# Reading the interface of a minibinder for molybdopterin-guanine dinucleotide biosynthesis protein B

The target is molybdopterin-guanine dinucleotide biosynthesis protein B.

Target sequence: MRVFGVTGWKNAGKTGLMERLVAEFTGRGVSVSTLKHAHHSFDVDPPGKDSRRHREAGARQAMLSSSNRWALMTELRGAQEPTLADLLARLDPVDLVLIEGWKRDRHPKVEAWRAETGHRLIAPGDPTIRAVAAKGDPGPLDRPLLDLDDTGAIADFIAAEVGL

Starting binder sequence: GILRVRASMDKKVAEEILADLKKEYKDKDVKFELVDEEDGAAIEIEAEDKKIIDEAMEDIYETVEEYAIDDPSVDNVTESVD

Co-folded model of the target and the binder:
Amino acid sequence: MRVFGVTGWKNAGKTGLMERLVAEFTGRGVSVSTLKHAHHSFDVDPPGKDSRRHREAGARQAMLSSSNRWALMTELRGAQEPTLADLLARLDPVDLVLIEGWKRDRHPKVEAWRAETGHRLIAPGDPTIRAVAAKGDPGPLDRPLLDLDDTGAIADFIAAEVGL
Amino acid sequence: GILRVRASMDKKVAEEILADLKKEYKDKDVKFELVDEEDGAAIEIEAEDKKIIDEAMEDIYETVEEYAIDDPSVDNVTESVD
Repeated sequence: MRVFGVTGWKNAGKTGLMERLVAEFTGRGVSVSTLKHAHHSFDVDPPGKDSRRHREAGARQAMLSSSNRWALMTELRGAQEPTLADLLARLDPVDLVLIEGWKRDRHPKVEAWRAETGHRLIAPGDPTIRAVAAKGDPGPLDRPLLDLDDTGAIADFIAAEVGL
Repeated sequence: GILRVRASMDKKVAEEILADLKKEYKDKDVKFELVDEEDGAAIEIEAEDKKIIDEAMEDIYETVEEYAIDDPSVDNVTESVD
């Protein structure tokens, strides 16, 4: 199972690029799944929904299933967060998994970068970042420079990197 | 009602993040304040909308992670609610 990440500073365009890449690869006939690391607590089920009430009552896990989709929610309650490898092992097989987050993990990544944010490039200090997808001039770079707005070129780069 | 959350962290990192937050959230109904603490500082977030609080906290955690690339000792955010 091929894995590739999108990384970058807050407001660098990571989520937008993730969305565009999913659409691009899906349009090419490549099956794609995604992972996103959330740093703050979250709920996917709204207040009052049966699965939400089960979790709030103390359930370790709650599963919601229908003819269209299913979800498994696990309450860690202080237990150790699963690793990226643990989470990848839970996915059904697909051609490509795109990852947003897990910046310290060793999978290959592209950095989304925008000059308007005023932040430095991460890539110089991180060899897992294989290219920079930039809007604006990031300055000297020892890796491929891609246009952040050129989804096709970024997808081509990723496909070559992971053997698609 | 008004919701208030504190994100305690390294003082220098808090000062840098505060400027980014004020710029990012300038058109939203939220207040950010820097509060001195014993071993650092906190960004105090005040808003009526919990979604805005959650977004700001995620932004803080994510940005601290980026600053910690160069200095792992600052990778420590503690959230508290009054």

All structures here are predicted, and every outcome comes from a computed assessment of the interface, not from a measurement.

## The middle of the binder's second helix

The first mutant, D59Q with E62Y, is predicted to be damaging relative to the starting design. Both original side chains pair with target lysines: D59 forms a salt bridge with K10, and E62 with K14 and K103. Glutamine and tyrosine are neutral, so lost charge pairing is a plausible cause. The mutant cannot be placed reliably on the target, which leaves its new contacts unknown.

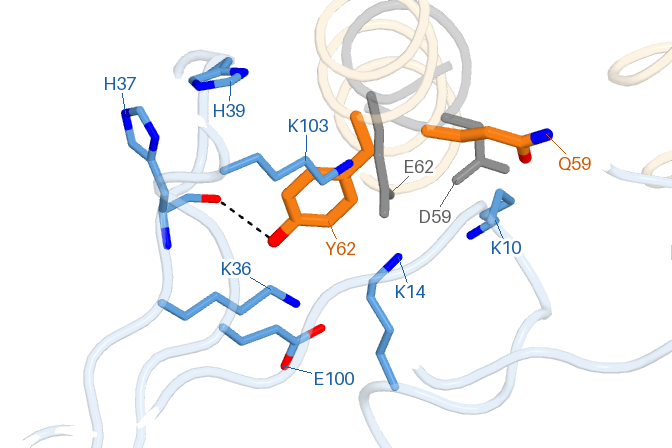
E62Y and D59Q with target K10, K14, H39 and K103, showing old side chains in gray, new ones in orange and target residues in blue. Only one of the repeated predictions is pictured each time, with dashes for its possible hydrogen bonds; only those that persist from model to model count as bonds in the text.

The calculation also disfavors E58D with T63D. Binder E58 lies against target A38 and H39, hydrogen bonding to the H39 side chain and the backbone of H39 and H40, while binder T63 only grazes target W9 and K10. No dependable binding geometry emerges. Aspartate keeps glutamate's charge but is a carbon shorter, which may spoil the fit at 58, although the added charge at 63 could also matter.

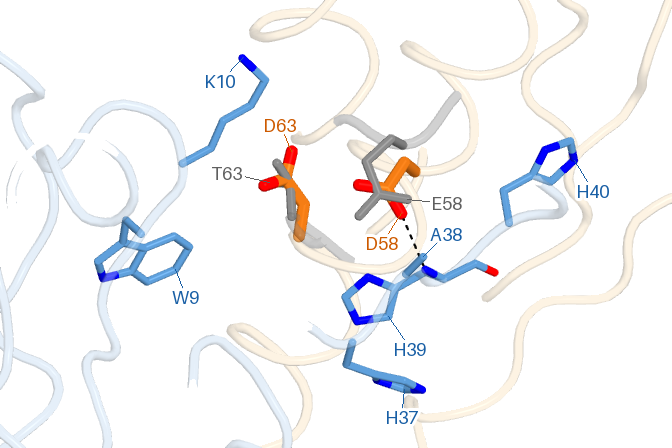
E58D and T63D with target W9, K10, A38, H39 and H40.

D54K with Y67R is predicted to be damaging. In the starting design, D54 rests on target H40 and Y67 on target W9. The mutant's placement is uncertain, but it gives up an aromatic partner for the tryptophan and brings positive charge toward a site already rich in lysines. Either could account for the result.

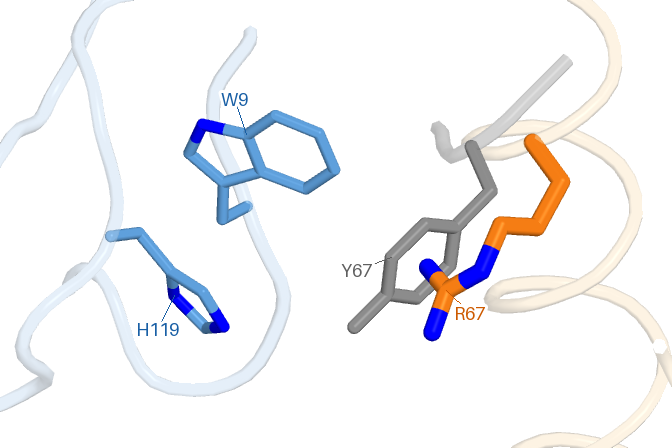
Y67R with target W9 and H119.

Next, M57N with E58H is disfavored by the calculation. Binder M57 normally leans on target H40, next to the hydrogen bonds made by E58. Asparagine offers less nonpolar surface than methionine, and histidine cannot reproduce a carboxylate's arrangement of acceptor atoms. These explanations remain inferences, because the modelled complex is unreliable.

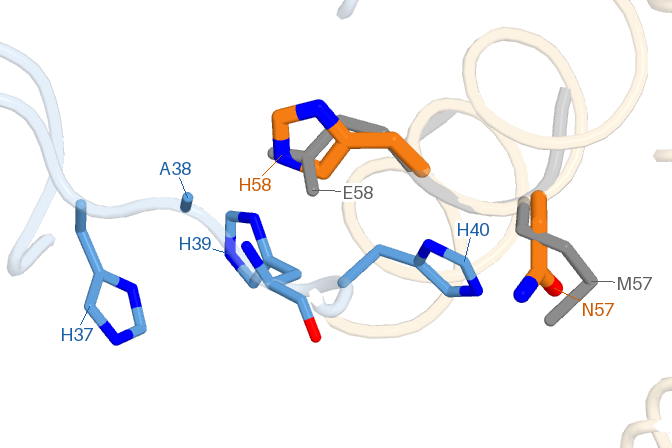
E58H and M57N, overlaid on the earlier design's pose, with target H37, A38, H39 and H40.

Combining E58M with E62R is predicted to be severely damaging, and the binder finds no convincing position. Methionine is a poor substitute for E58 as an acceptor of hydrogen bonds from the target backbone. Arginine puts a positive charge where E62 pairs with target K14 and K103, so repulsion may compound the loss.

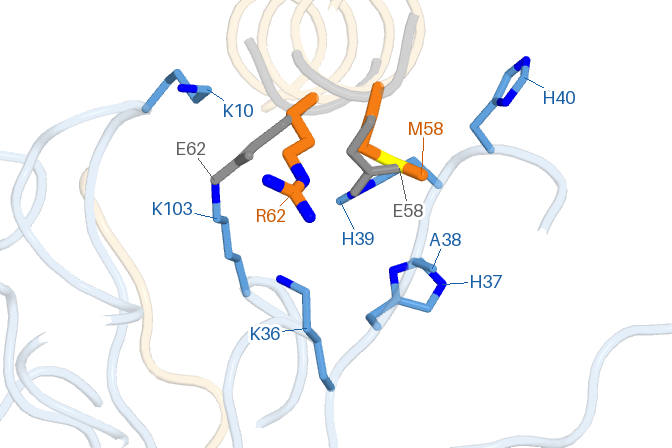
E62R and E58M, overlaid on the earlier design's pose, with target K10, H39, H40 and K103.

E62I with E66Q is predicted to be tolerated, with no clear change, so the starting design remains the best so far. I62 loses the salt bridges and only brushes target H39 and K103. Q66 stays against target W9 and K103, exchanging a salt bridge with that lysine for a hydrogen bond, while binder I69 loses touch with target I122. In this combination, then, the charges at 62 and 66 appear dispensable.

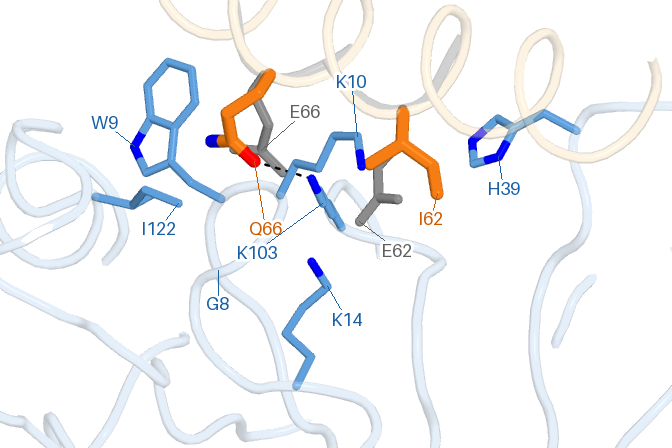
E66Q and E62I with target W9, K14, H39, K103 and I122.

## Position 61 and the target's histidines

The calculation strongly disfavors D59L with Y61A. Leucine cannot keep the salt bridge from D59 to target K10, and alanine removes the ring that covers target H39 and H40. There is no trustworthy structure of the mutant, and the pairing does not reveal whether lost charge or lost packing matters more.

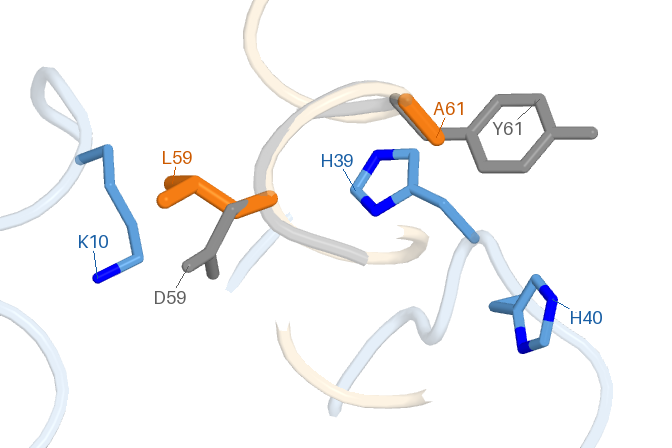
D59L and Y61A, overlaid on the earlier design's pose, with target K10, H39 and H40.

E24Q with Y61M is predicted to be tolerated, but brings no gain and is not kept. Position 24, in the binder's first helix, makes only glancing contact with target K10 and N11 before and after. M61 lies against target H39 and H40 as the tyrosine does, suggesting that this contact does not require an aromatic ring.

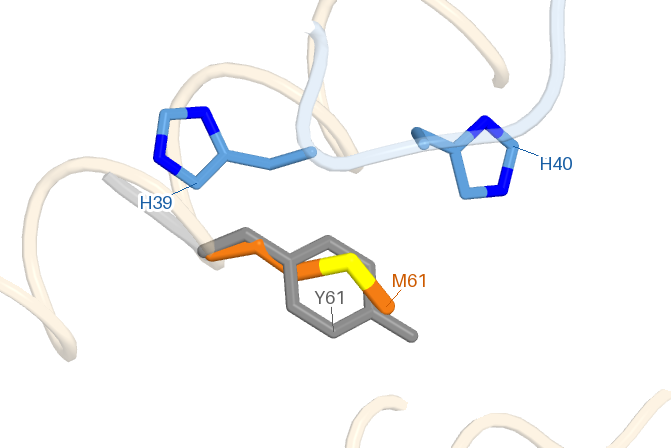
Y61M with target H39 and H40.

Y61L with E66D is predicted to be advantageous. L61 preserves the contact with target H39 and H40. D66 still touches target W9 and forms a salt bridge with target K103, and it adds a hydrogen bond to the backbone of target K10. The shorter acid may be better placed for that backbone, though the leucine could share the credit. Both mutations are carried forward in the best design so far.

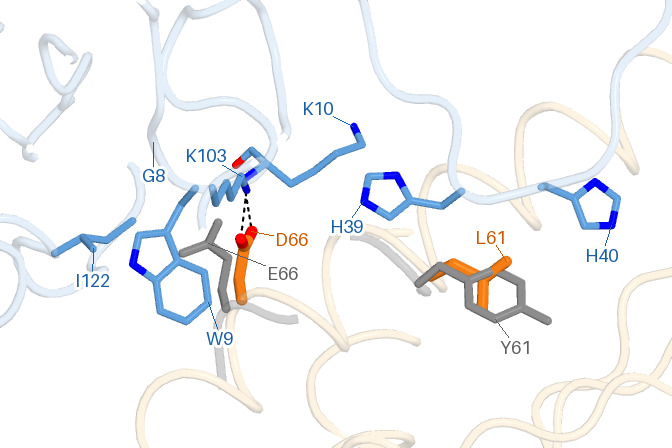
E66D and Y61L with target W9, K10, H39, H40 and K103.

## Acidic side chains on both helices

On this new background, E58T with D66F is predicted to be severely damaging. Threonine is probably too short to reproduce the hydrogen bonds from E58 to target H39 and H40. Phenylalanine cannot make the polar contacts of D66 with target K10 and K103, and its ring may be hard to accommodate. The model is too uncertain to show where either side chain settles.

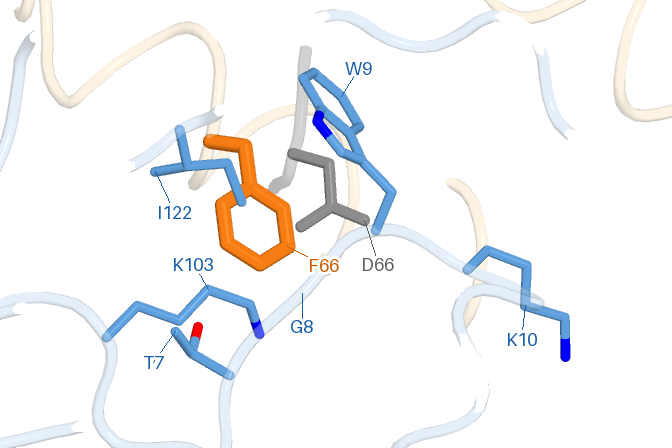
D66F with target G8, W9, K10, K103 and I122.

The mutant carrying E58D and D70P is disfavored by the calculation. D58 still reaches the backbone of target H39 and H40, but loses the hydrogen bond to the H39 side chain and the contact with target A38. P70 gives up a salt bridge with target R120 and scarcely meets target G125.

Other contacts shift too. Binder L61 leaves target H40, D66 loses its bond to the target backbone, and binder D54 comes near the like-charged target D43. New contacts, such as binder P72 against target G125, apparently do not compensate.

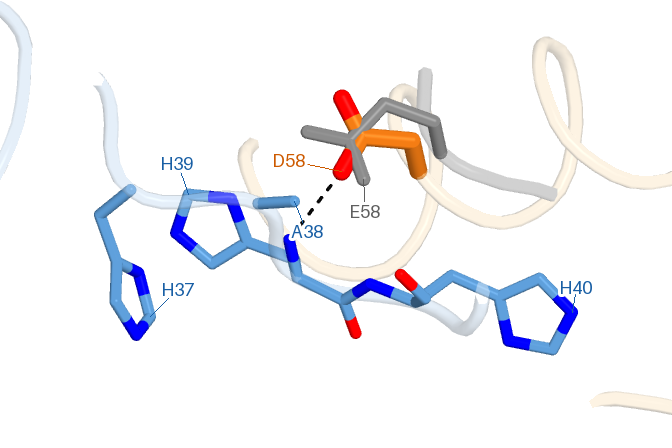
E58D with target H37, A38, H39 and H40.

For E24Y with L61N, the prediction is severe damage, with no well-defined complex. In the best design so far, E24 forms a salt bridge with target K10, which tyrosine cannot keep. Asparagine is close to leucine in size but polar, so it may sit less well against target H39 and H40. That reading fits the acceptance of tyrosine, methionine and leucine at 61.

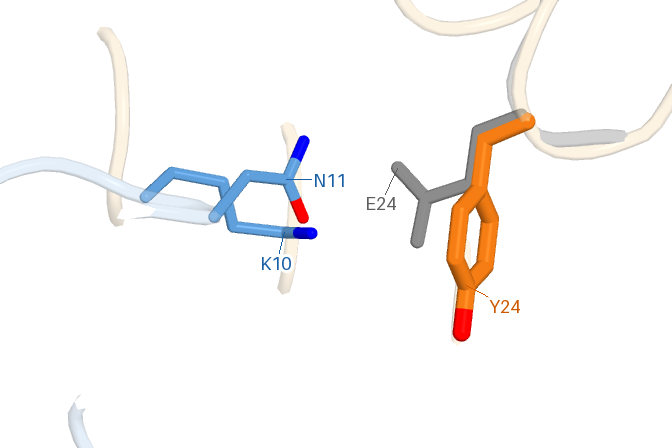
E24Y, overlaid on the earlier design's pose, with target K10 and N11.

E62R with D70R is strongly disfavored by the calculation. Here E62 pairs with target K14 and D70 with target R120, so each mutation sets a positive side chain opposite another. The new contacts cannot be assigned with confidence, but repulsion is a reasonable inference and agrees with the earlier E62R mutant.

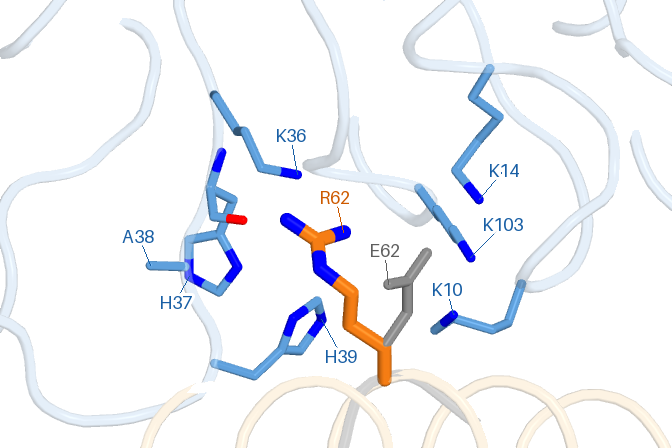
E62R, overlaid on the earlier design's pose, with target K10, K14, H39 and K103.

## The surface around target W9 and I122

The calculation favors D70F with D75A. F70 trades the salt bridge to target R120 for packing against target W9, R120 and I122. A tryptophan, an isoleucine and an arginine's carbon chain offer considerable nonpolar surface, which a ring may use better than an acid. In a binder loop, D75 only skims target R104, and A75 makes no lasting contact. F70 thus seems the likelier contributor, although it is not tested alone. Both mutations join the best design so far.

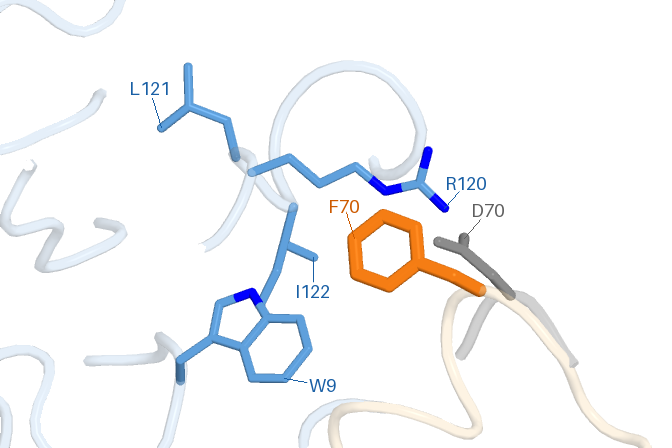
D70F with target W9, R120, L121 and I122.

D66L with A68Y is predicted to be severely damaging. L66 loses the aspartate's backbone hydrogen bond and salt bridge, settling instead against target W9, K103 and I122. Y68, like the alanine it replaces, hardly engages target R104. Elsewhere, binder E62 leaves target K10 and gains a salt bridge with target K103. These contacts do not explain so large a drop.

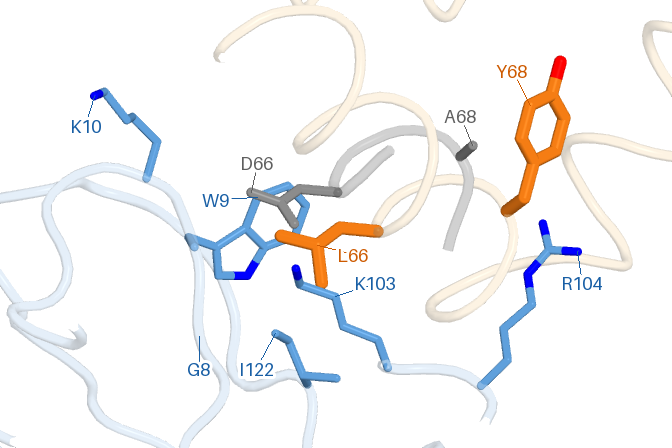
D66L and A68Y with target W9, K10, K103, R104 and I122.

E24D with D66I is predicted to be advantageous, and both mutations are kept. I66 replaces the aspartate's polar contacts with packing against target W9, K103 and I122. On the binder's first helix, D24 turns a faint contact with target N11 into a hydrogen bond, and D20 gains one with target H119. Target W9 now meets binder T63 and no longer F70.

Notice that I66 has the same partners as L66 in the previous mutant, yet the outcome is opposite. Isoleucine's different branching, a benefit from D24 or a penalty from Y68 could each be responsible.

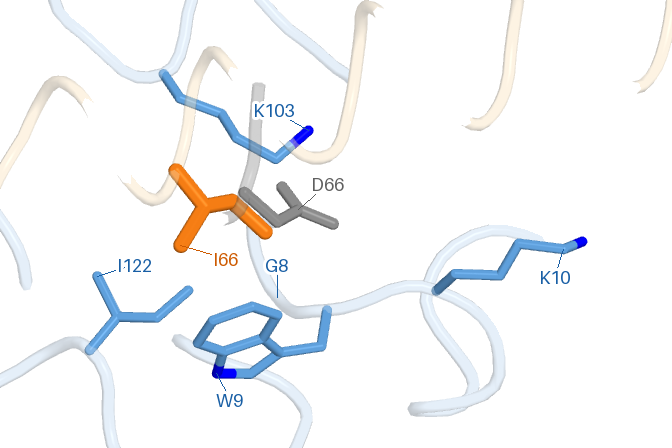
D66I with target G8, W9, K10, K103 and I122.

The calculation strongly disfavors I66Y with F70G. Y66 retains the isoleucine's partners and adds a hydrogen bond to the backbone of target G8. G70, however, loses the ring's contacts with target R120, I122 and G125, and binder E65 and A68 come away from target R104. Lost packing, glycine's tendency to loosen a helix and the bulk of tyrosine may all contribute. Neither mutation is kept.

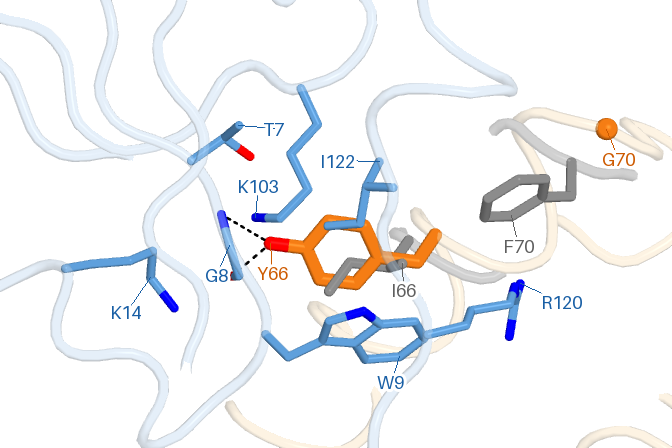
I66Y and F70G with target G8, W9, K103, R120 and I122.

## The whole interface

The best design overall carries E24D, Y61L, E66I, D70F and D75A relative to the start. The calculation favors it over the starting design by a wide margin, and its interface is predicted with confidence.

Final binder sequence: GILRVRASMDKKVAEEILADLKKDYKDKDVKFELVDEEDGAAIEIEAEDKKIIDEAMEDILETVEIYAIFDPSVANVTESVD

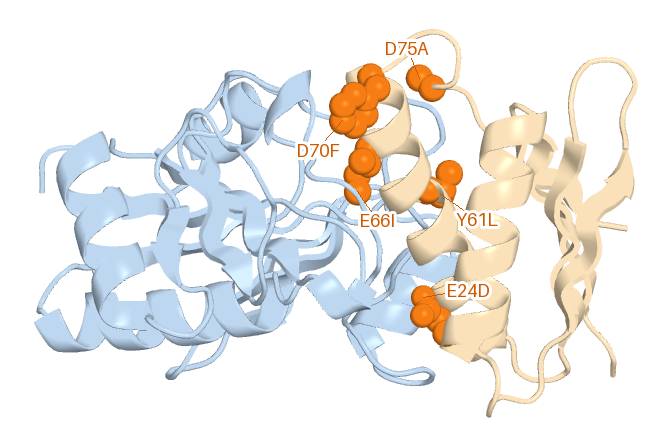
The whole final complex, with the target in pale blue, the binder in pale orange and side chains that differ from the start as orange spheres.

The predictions favor a binder whose second helix carries most of the interface. Facing target H39 and H40, they favor glutamate at 58 to hydrogen bond with the backbone, flanked by substantial nonpolar side chains such as M57 and L61. Every mutant that replaces E58 fares worse, although each also carries another mutation. Acids at 59 and 62 complement target K10, K14 and K103, with some room for a neutral residue at 62.

Farther along the helix, the favored combination is hydrophobic: I66 and Y67 against target W9, and I66 and F70 against target I122. Binder E65 links target H39 and K103 through hydrogen bonds, while D20 and D24 add polar contacts from the first helix.

The predictions argue against positive charge at 62 and against shrinking 61 to alanine or making it asparagine. Mutants with an aromatic ring at 66, or with glycine, proline or arginine at 70, are also disfavored. Since all these mutations come in pairs, the broad pattern is the safest guide: the predictions favor acids toward the target's lysines and exposed backbone, and well-fitted nonpolar side chains against its rings and I122.